# Side-chain swaps in a minibinder against a NUDIX hydrolase

The target is a NUDIX hydrolase from Aliagarivorans.

Target sequence: MKPTHVMIIPVREVAQGSQRVVQICLITSRASGEWLVPKGWREQRAADRAQAEREAFEEAGLLGKVIPMNRSAKLKAVKKGKKRHCKLYLMDVQQELERWPEQHQRQRQWVPIDQLHQHLSSKQLTKLVRKYAA

Starting binder sequence: MLTKEELIKLGKKLQEILGDEFDIASVPKKPPTSESIDELVALYAEASKKASTPRQRRAVPAFFEIIKDFAAMA

In silico complex, binder last:
């Protein structure tokens, strides 16, 4: 079964005192208000990376370097959502815009990766992010 | 980077979506400011919402590439 969705996990590293902390950007689902990462219905298989880059910009106001994870997974993004077969990407975030296309429909927050489980309802997605973004 | 011909075609498609007063040539070639980025983002959001034909929808990813290149000049 082929992926039906594209999903991108925005990552940055910031100084917090003397330590470097890896953070993940989360946004709210328009439907449920739950925290998730940018995603969308696959538009064209050959253009998945470009779509992932655009989803991060549209939904989270983020620009950066897109890194393929070379995998997909069947995931629930929210507690009561359907499992979706998602092609997965990371973004090494280089810019965070103050104004972005969906800013009036979505909230945005940065979460330390070791606290991700407190915010994401999907344990599978949390495990994938910790494995590939740490 | 789009050629001059590609920019003209994109500009015409965006005018169909956004109205005749829109001009792709008004995208600054100068270093971006937060204000100039905000203006382009607002136009992008409007174009993305209004694009209804396959031709119009194809202009949206191209417009994103313009915004991306502009923001990278900072």
């Amino acid at each position: 079964m082929k992926p039906t969705h594209v999903m991108i996990i925005p990552v940055r590293e910031v100084a917090q005192g003397s330590q470097r902390v890896v953070q993940i950007c989360l946004i709210t689902s328009r439907a449920s208000g739950e925290w998730l990462v940018p995603k969308g219905w696959r538009e064209q298989r050959a253009a998945d990376r470009a779509q992932a880059e655009r989803e991060a910009f549209e939904e989270a106001g983020l620009l950066g370097k897109v890194i393929p994870m070379n995998r997909s997974a069947k995931l629930k993004a929210v507690k009561k959502g359907k499992k979706r077969h998602c092609k997965l990407y990371l973004m090494d975030v280089q810019q965070e815009l103050e104004r972005w296309p969906e800013q009036h429909q979505r909230q945005r927050q940065w979460v330390p990766i070791d606290q991700l489980h407190q915010h994401l309802s999907s344990k599978q997605l949390t495990k994938l992010v910790r494995k590939y973004a740490a | 980077m789009l050629t001059k011909e590609e920019l003209i075609k994109l500009g015409k498609k965006l005018q169909e979506i956004l109205g005749d007063e829109f001009d792709i040539a008004s995208v600054p070639k100068k270093p971006p400011t937060s204000e100039s980025i905000d203006e382009l983002v607002a136009l992008y959001a409007e174009a993305s919402k209004k694009a209804s034909t396959p031709r119009q929808r194809r202009a949206v990813p191209a417009f994103f590439e313009i915004i991306k290149d502009f923001a990278a000049m900072a």

All structures and changes in binding described here are computed predictions, not measurements.

## 1. A45→P, F64→P and A71→G

In the starting binder, our first parent, A45 rests on target P101, F64 lies against target E53, R54, F57 and L63, and A71 makes a backbone hydrogen bond to target Q95. With these swaps, the binder's predicted hold is far weaker, and the parent stays. No reliable bound arrangement emerges. Proline and glycine both tend to destabilize helices, so binder helices 3 and 4, which carry these positions, probably suffer.

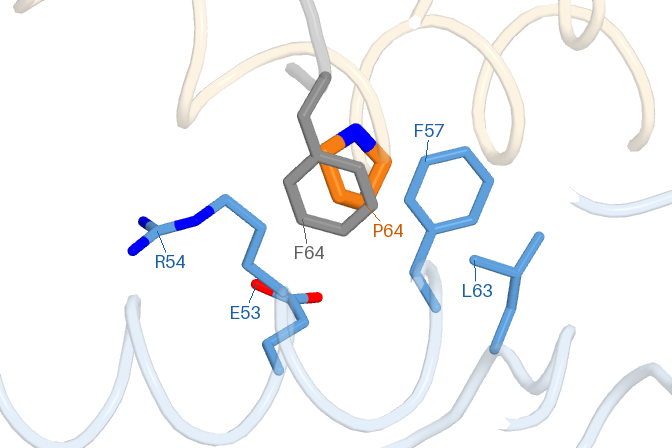
F64→P beside target E53, R54, F57 and L63, with the old side chain gray, the new one orange and target residues blue. Dashes in these pictures mark polar contacts in a single prediction; the text counts only contacts that most of the models share.

## 2. Y44→R and P61→G

Binder Y44 sits against target F57, E58 and P101 and hydrogen bonds to E58, while binder P61 grazes target R54. The predicted effect on binding is strongly unfavorable, so neither swap is kept. The binder's placement becomes uncertain. Arginine could pair with a glutamate, but may be a poor substitute for an aromatic ring, and glycine may loosen helix 4.

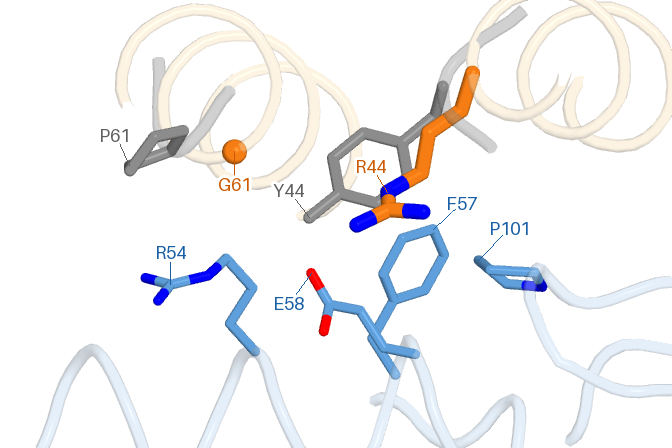
Y44→R and P61→G, overlaid on the parent's pose, with target R54, F57, E58 and P101.

## 3. V41→A, Y44→F and A71→L

Binder V41 nestles among target F57, W100 and P101, while binder Y44 and A71 hydrogen bond to target E58 and Q95, respectively. The computed outcome is a large loss of engagement, and the parent stands. There is no trustworthy complex to inspect. Alanine may underfill the hydrophobic patch, and phenylalanine lacks tyrosine's bonding hydroxyl, but the effects cannot be separated.

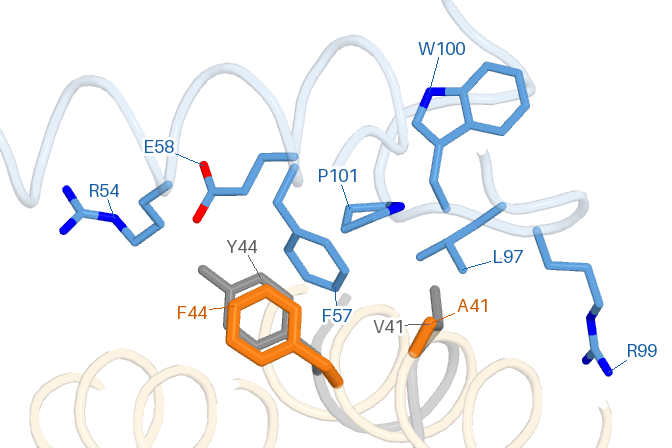
Y44→F and V41→A among target R54, F57, E58, L97, R99, W100 and P101.

## 4. D38→N and S48→K

On binder helix 3, D38 leans on target R99 and S48 only brushes target E58. Against the target, this design is predicted to perform better than the parent, and it becomes the new parent.

Binder N38 keeps the contact with target R99, while K48 lies against target E58 and forms a salt bridge with it. That bridge is a plausible source of the gain, although removing a negative charge near target E98 may also help.

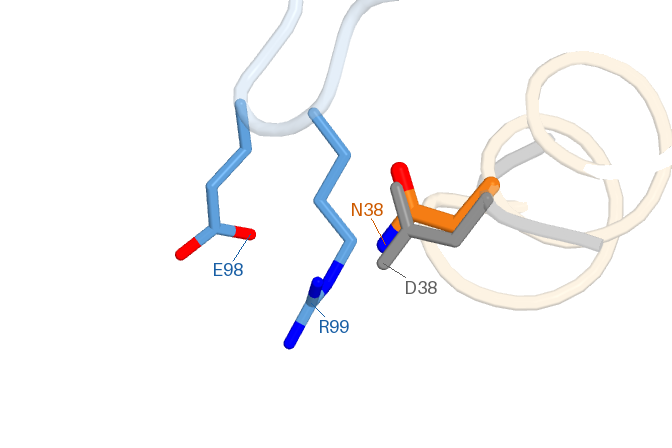
D38→N beside target E98 and R99.

## 5. Y44→F and F64→L

Binder Y44 and F64 both touch target F57, with Y44 also bonding to target E58 and F64 reaching target E53, R54 and L63. The modelled hold is much weaker after these swaps, and both are dropped.

Binder F44 preserves the ring's packing but loses the hydrogen bond. L64 no longer reaches target E53 or L63, and binder P61 loses its packing against target R54. The missing bond and the thinner packing could each contribute.

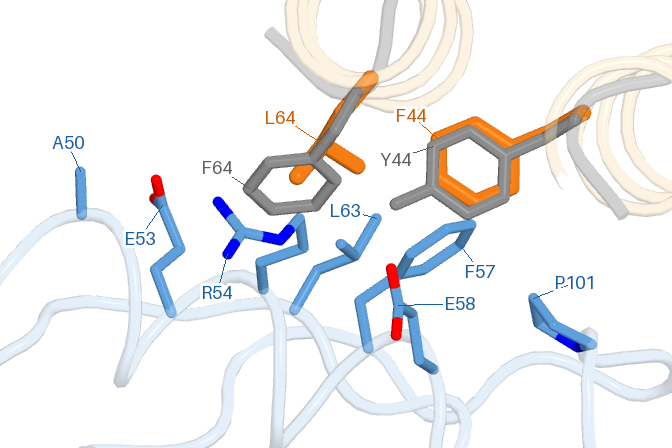
Y44→F and F64→L with target A50, E53, R54, F57, E58, L63 and P101.

## 6. F64→E and K68→R

On binder helix 4, F64 covers the patch around target F57 and L63, and K68 forms a salt bridge with target E53. The expected effect on binding is very unfavorable, leaving the parent in place. The binder cannot be positioned with confidence. Since arginine preserves the positive charge, the likelier cause is glutamate, placed against hydrophobic residues and near acidic target E53.

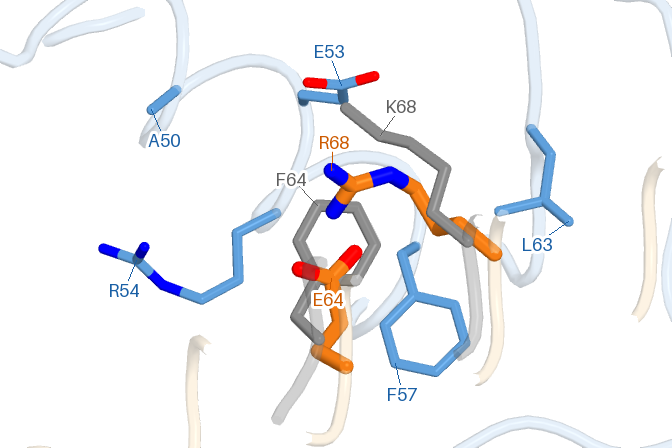
F64→E and K68→R with target A50, E53, R54, F57 and L63.

## 7. I37→L and V41→M

In helix 3, binder I37 skims target L97, and V41 fits against target F57, W100 and P101. The predicted outcome is a large loss, and the swaps are discarded.

Binder L37 has no lasting contact, whereas M41 keeps valine's partners and adds target L97. These contacts do not explain the loss. Perhaps long, flexible methionine fits this patch less comfortably than compact valine.

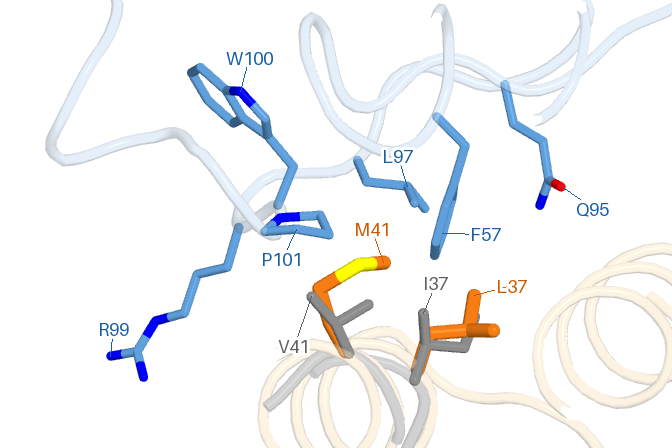
V41→M and I37→L with target F57, Q95, L97, R99, W100 and P101.

## 8. I37→Y, N38→Y and Y44→E

Binder I37 and N38 lie by the target loop at L97 and R99, while binder Y44 meets target F57, E58 and P101. This design is computed to perform far worse than the parent, which is retained. No dependable binding mode appears. Glutamate at binder position 44 removes the ring and would face acidic target E58, and the new tyrosines may crowd the loop.

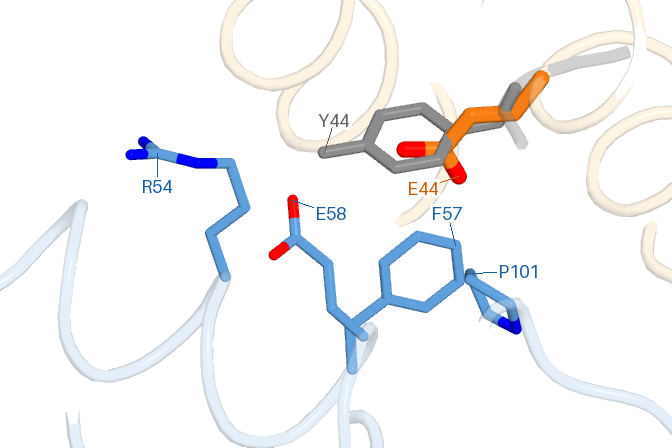
Y44→E, superimposed on the parent's pose, with target R54, F57, E58 and P101.

## 9. F64→Y and A74→P

Binder F64 contacts target E53, R54, F57 and L63, and the binder's last residue, A74, just reaches target Q95. The predicted hold is about unchanged, so the parent stays.

Binder Y64 keeps all of phenylalanine's partners and adds a hydrogen bond to target E53, while P74 makes no stable contact. Tyrosine thus seems tolerated. Its new bond may only repay the cost of taking the polar groups out of water.

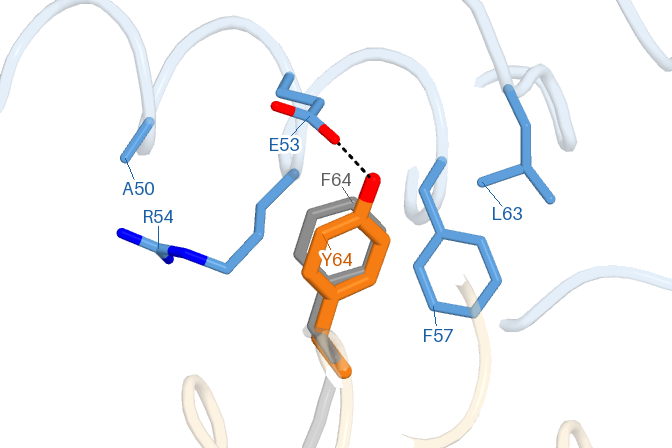
F64→Y with target A50, E53, R54, F57 and L63.

## 10. P31→E, I37→V and P61→K

Binder P31 sits in a loop without a persistent target contact, I37 grazes target L97, and P61, in helix 4, rests on target R54. The predicted effect on binding is favorable, and all three swaps pass into the new parent.

Binder E31 and V37 engage the target as little as their predecessors. K61 still lies against target R54, despite their like charges, and gains a salt bridge to target E43. Binder K48 loses its packing against target E58 but keeps that salt bridge. The new charge pair may explain the gain, as may removing a proline from a helix.

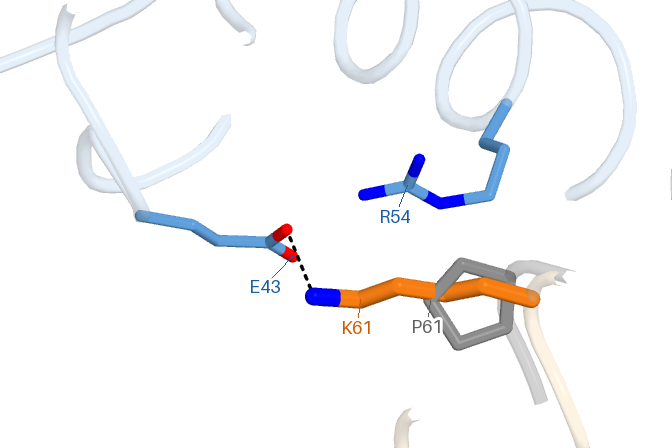
P61→K beside target E43 and R54.

## 11. Y44→F and F64→W

Binder Y44 hydrogen bonds to target E58, and F64 spans the patch that includes target L63. The modelled outcome for engagement is a large loss, so the parent is kept.

Binder F44 again packs without the hydrogen bond, and W64 touches target E53, R54 and F57 but misses L63. Binder K48 regains its packing against target E58. As in design 5, both the hydroxyl and the contact with target L63 disappear, so either could be responsible.

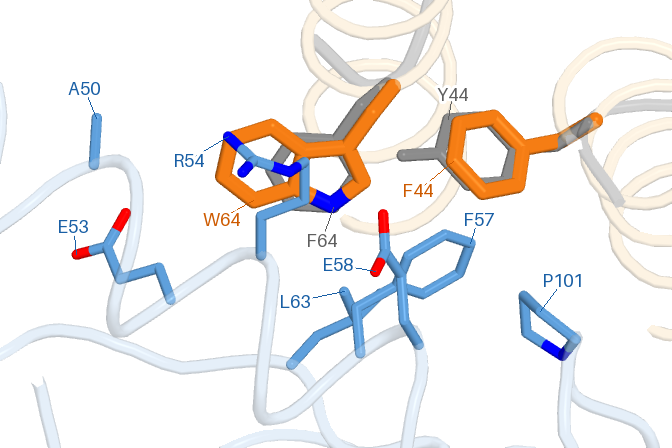
F64→W and Y44→F with target A50, E53, R54, F57, E58, L63 and P101.

## 12. N38→D and A71→E

In this parent, binder N38 hydrogen bonds to target E98 and touches R99, while binder A71 has its backbone bond to target Q95. The design is predicted to perform worse than the parent and is set aside.

Binder D38 retains only the contact with target R99. E71 lies against target L63, Q95 and L97, without the backbone bond. The lost hydrogen bonds probably matter, as may placing acids near target E98 and the leucines.

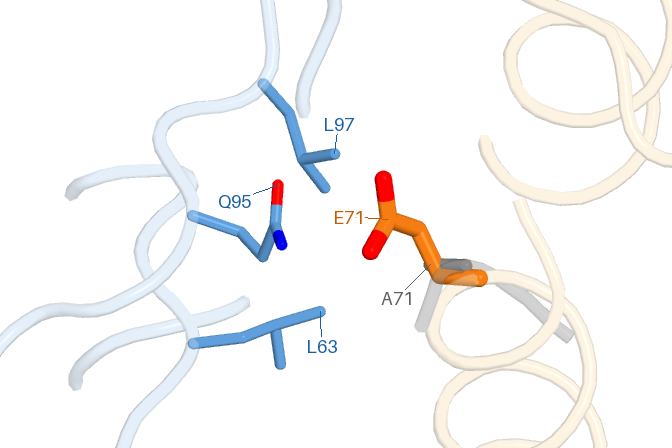
A71→E with target L63, Q95 and L97.

## 13. K48→E and K61→L

Binder K48 and K61 form salt bridges with target E58 and E43, respectively. With these swaps, the computed hold is weaker, so both lysines stay.

Binder E48 now puts a negative charge near target E58, and L61 keeps only the packing against target R54. This supports the value of pairing with the target's acids, without showing which bridge matters more.

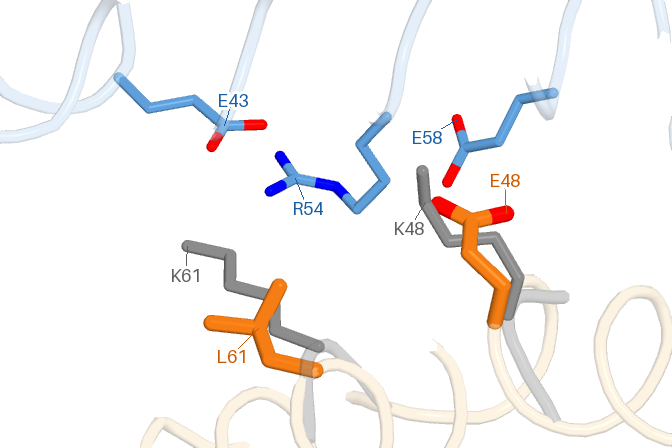
K61→L and K48→E with target E43, R54 and E58.

## 14. K48→Y, F64→L and I67→V

Binder K48 pairs with target E58, while F64 and I67 both press on target F57. The predicted effect on binding is strongly unfavorable, and the parent remains.

The binder adopts a different pose, in which none of the new residues holds a steady contact. Shrinking the hydrophobic side chains while removing a salt bridge probably leaves too little to anchor the original arrangement.

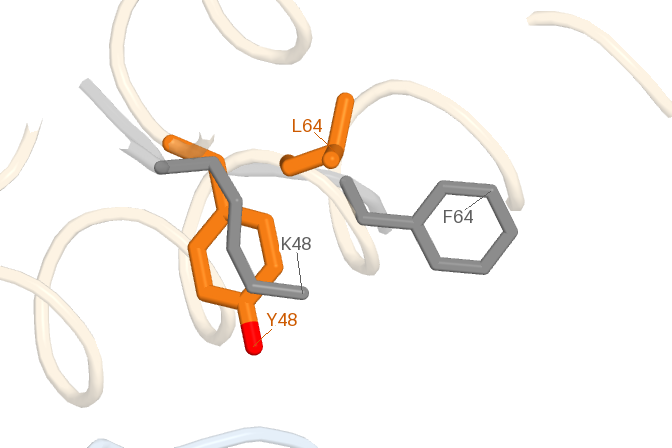
F64→L and K48→Y, with the parent laid onto the new pose and no target residue near enough to draw.

## 15. Y44→K, K61→Y and A71→N

Binder Y44 bonds to target E58, K61 pairs with target E43, and A71 bonds through the backbone to target Q95. The expected outcome is a large loss of engagement, and nothing carries forward. The complex is too uncertain to assign contacts. As in design 2, a positive charge may fail to replace the ring at binder position 44, though removing the charge at 61 could also hurt.

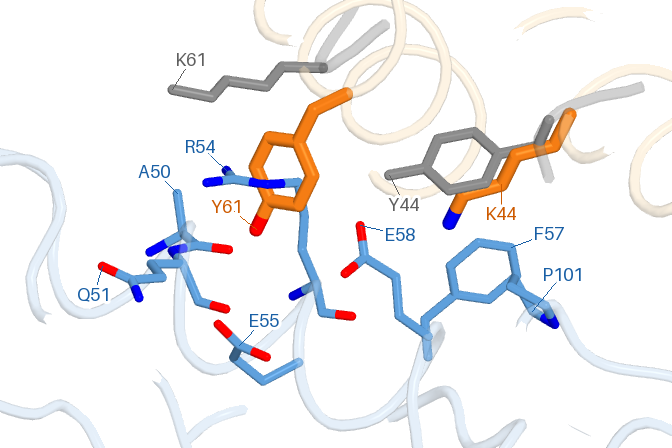
K61→Y and Y44→K, overlaid on the parent's pose, with target A50, Q51, R54, E55, F57, E58 and P101.

## 16. Y44→L, K61→R and A71→M

The same binder positions change, with Y44 facing target F57, E58 and P101, K61 facing target E43 and R54, and A71 facing target Q95. This design is predicted to perform far worse than the parent, which stays. Again no convincing pose emerges. Arginine keeps the charge, so suspicion falls on the loss of tyrosine or the bulk of methionine.

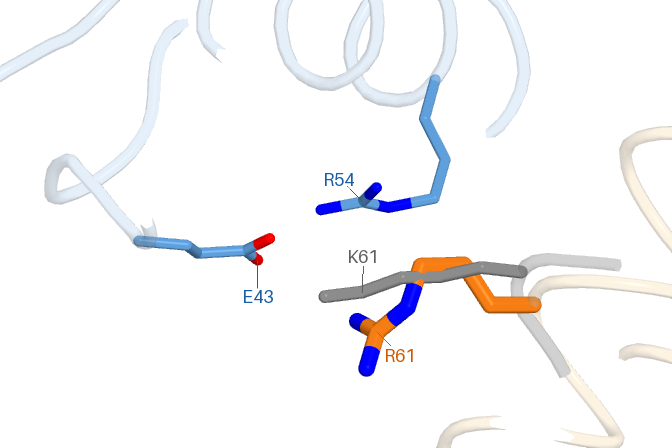
K61→R beside target E43 and R54.

## 17. N38→E and I67→A

Binder N38 bonds to target E98 and leans on R99, while binder I67 touches target F57. The modelled hold is weaker with these swaps, and neither is kept.

Binder E38 still touches target R99 but trades the hydrogen bond for a like charge near target E98. A67 has no consistent contact. Charge repulsion and reduced cover of target F57 are both plausible causes.

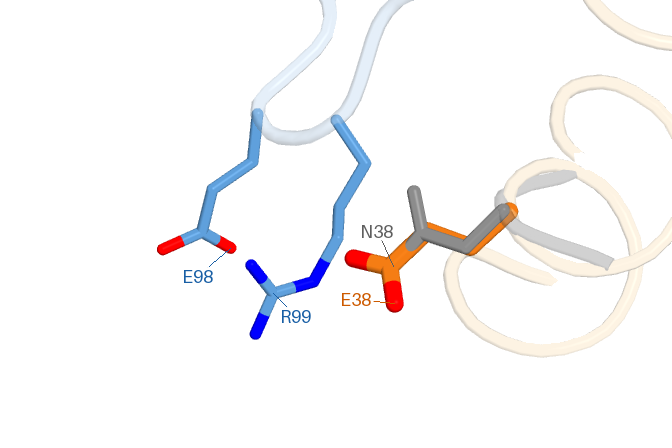
N38→E beside target E98 and R99.

## What this target wants from a binder

The best binder overall is design 10, which carries P31→E, I37→V, D38→N, S48→K and P61→K. It is predicted to bind far better than the starting design, with a confidently modelled interface.

Final binder sequence: MLTKEELIKLGKKLQEILGDEFDIASVPKKEPTSESVNELVALYAEAKKKASTPRQRRAVKAFFEIIKDFAAMA

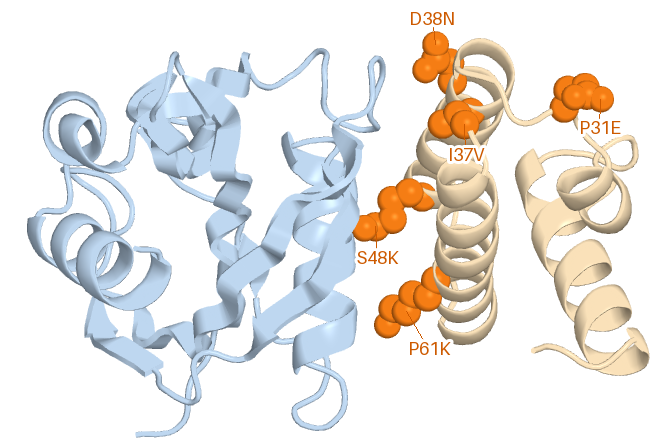
The whole final complex, with the target pale blue, the binder pale orange and the side chains that differ from the start as orange spheres.

The predictions favor a hydrophobic core around target F57, supplied by binder helices 3 and 4. Because every design combines swaps, the preferences at individual positions are inferences. Binder position 44 appears to need tyrosine, whose ring meets target F57 and P101 and whose hydroxyl bonds to target E58. Binder position 64 suits phenylalanine or tyrosine, both of which reach target L63. The binder's V41, A45 and I67 complete the core.

Around that core, the predictions favor side chains that complement the target's acids: binder K48, K61 and K68 opposite target E58, E43 and E53, respectively, and neutral binder N38 beside target E98. Small binder A71 goes with the backbone bond to target Q95.

The predictions disfavor designs that put acids at binder positions 38, 44, 48, 64 or 71, add proline or glycine to the interface helices, replace the binder's Y44, or substantially resize its V41, F64 or I67.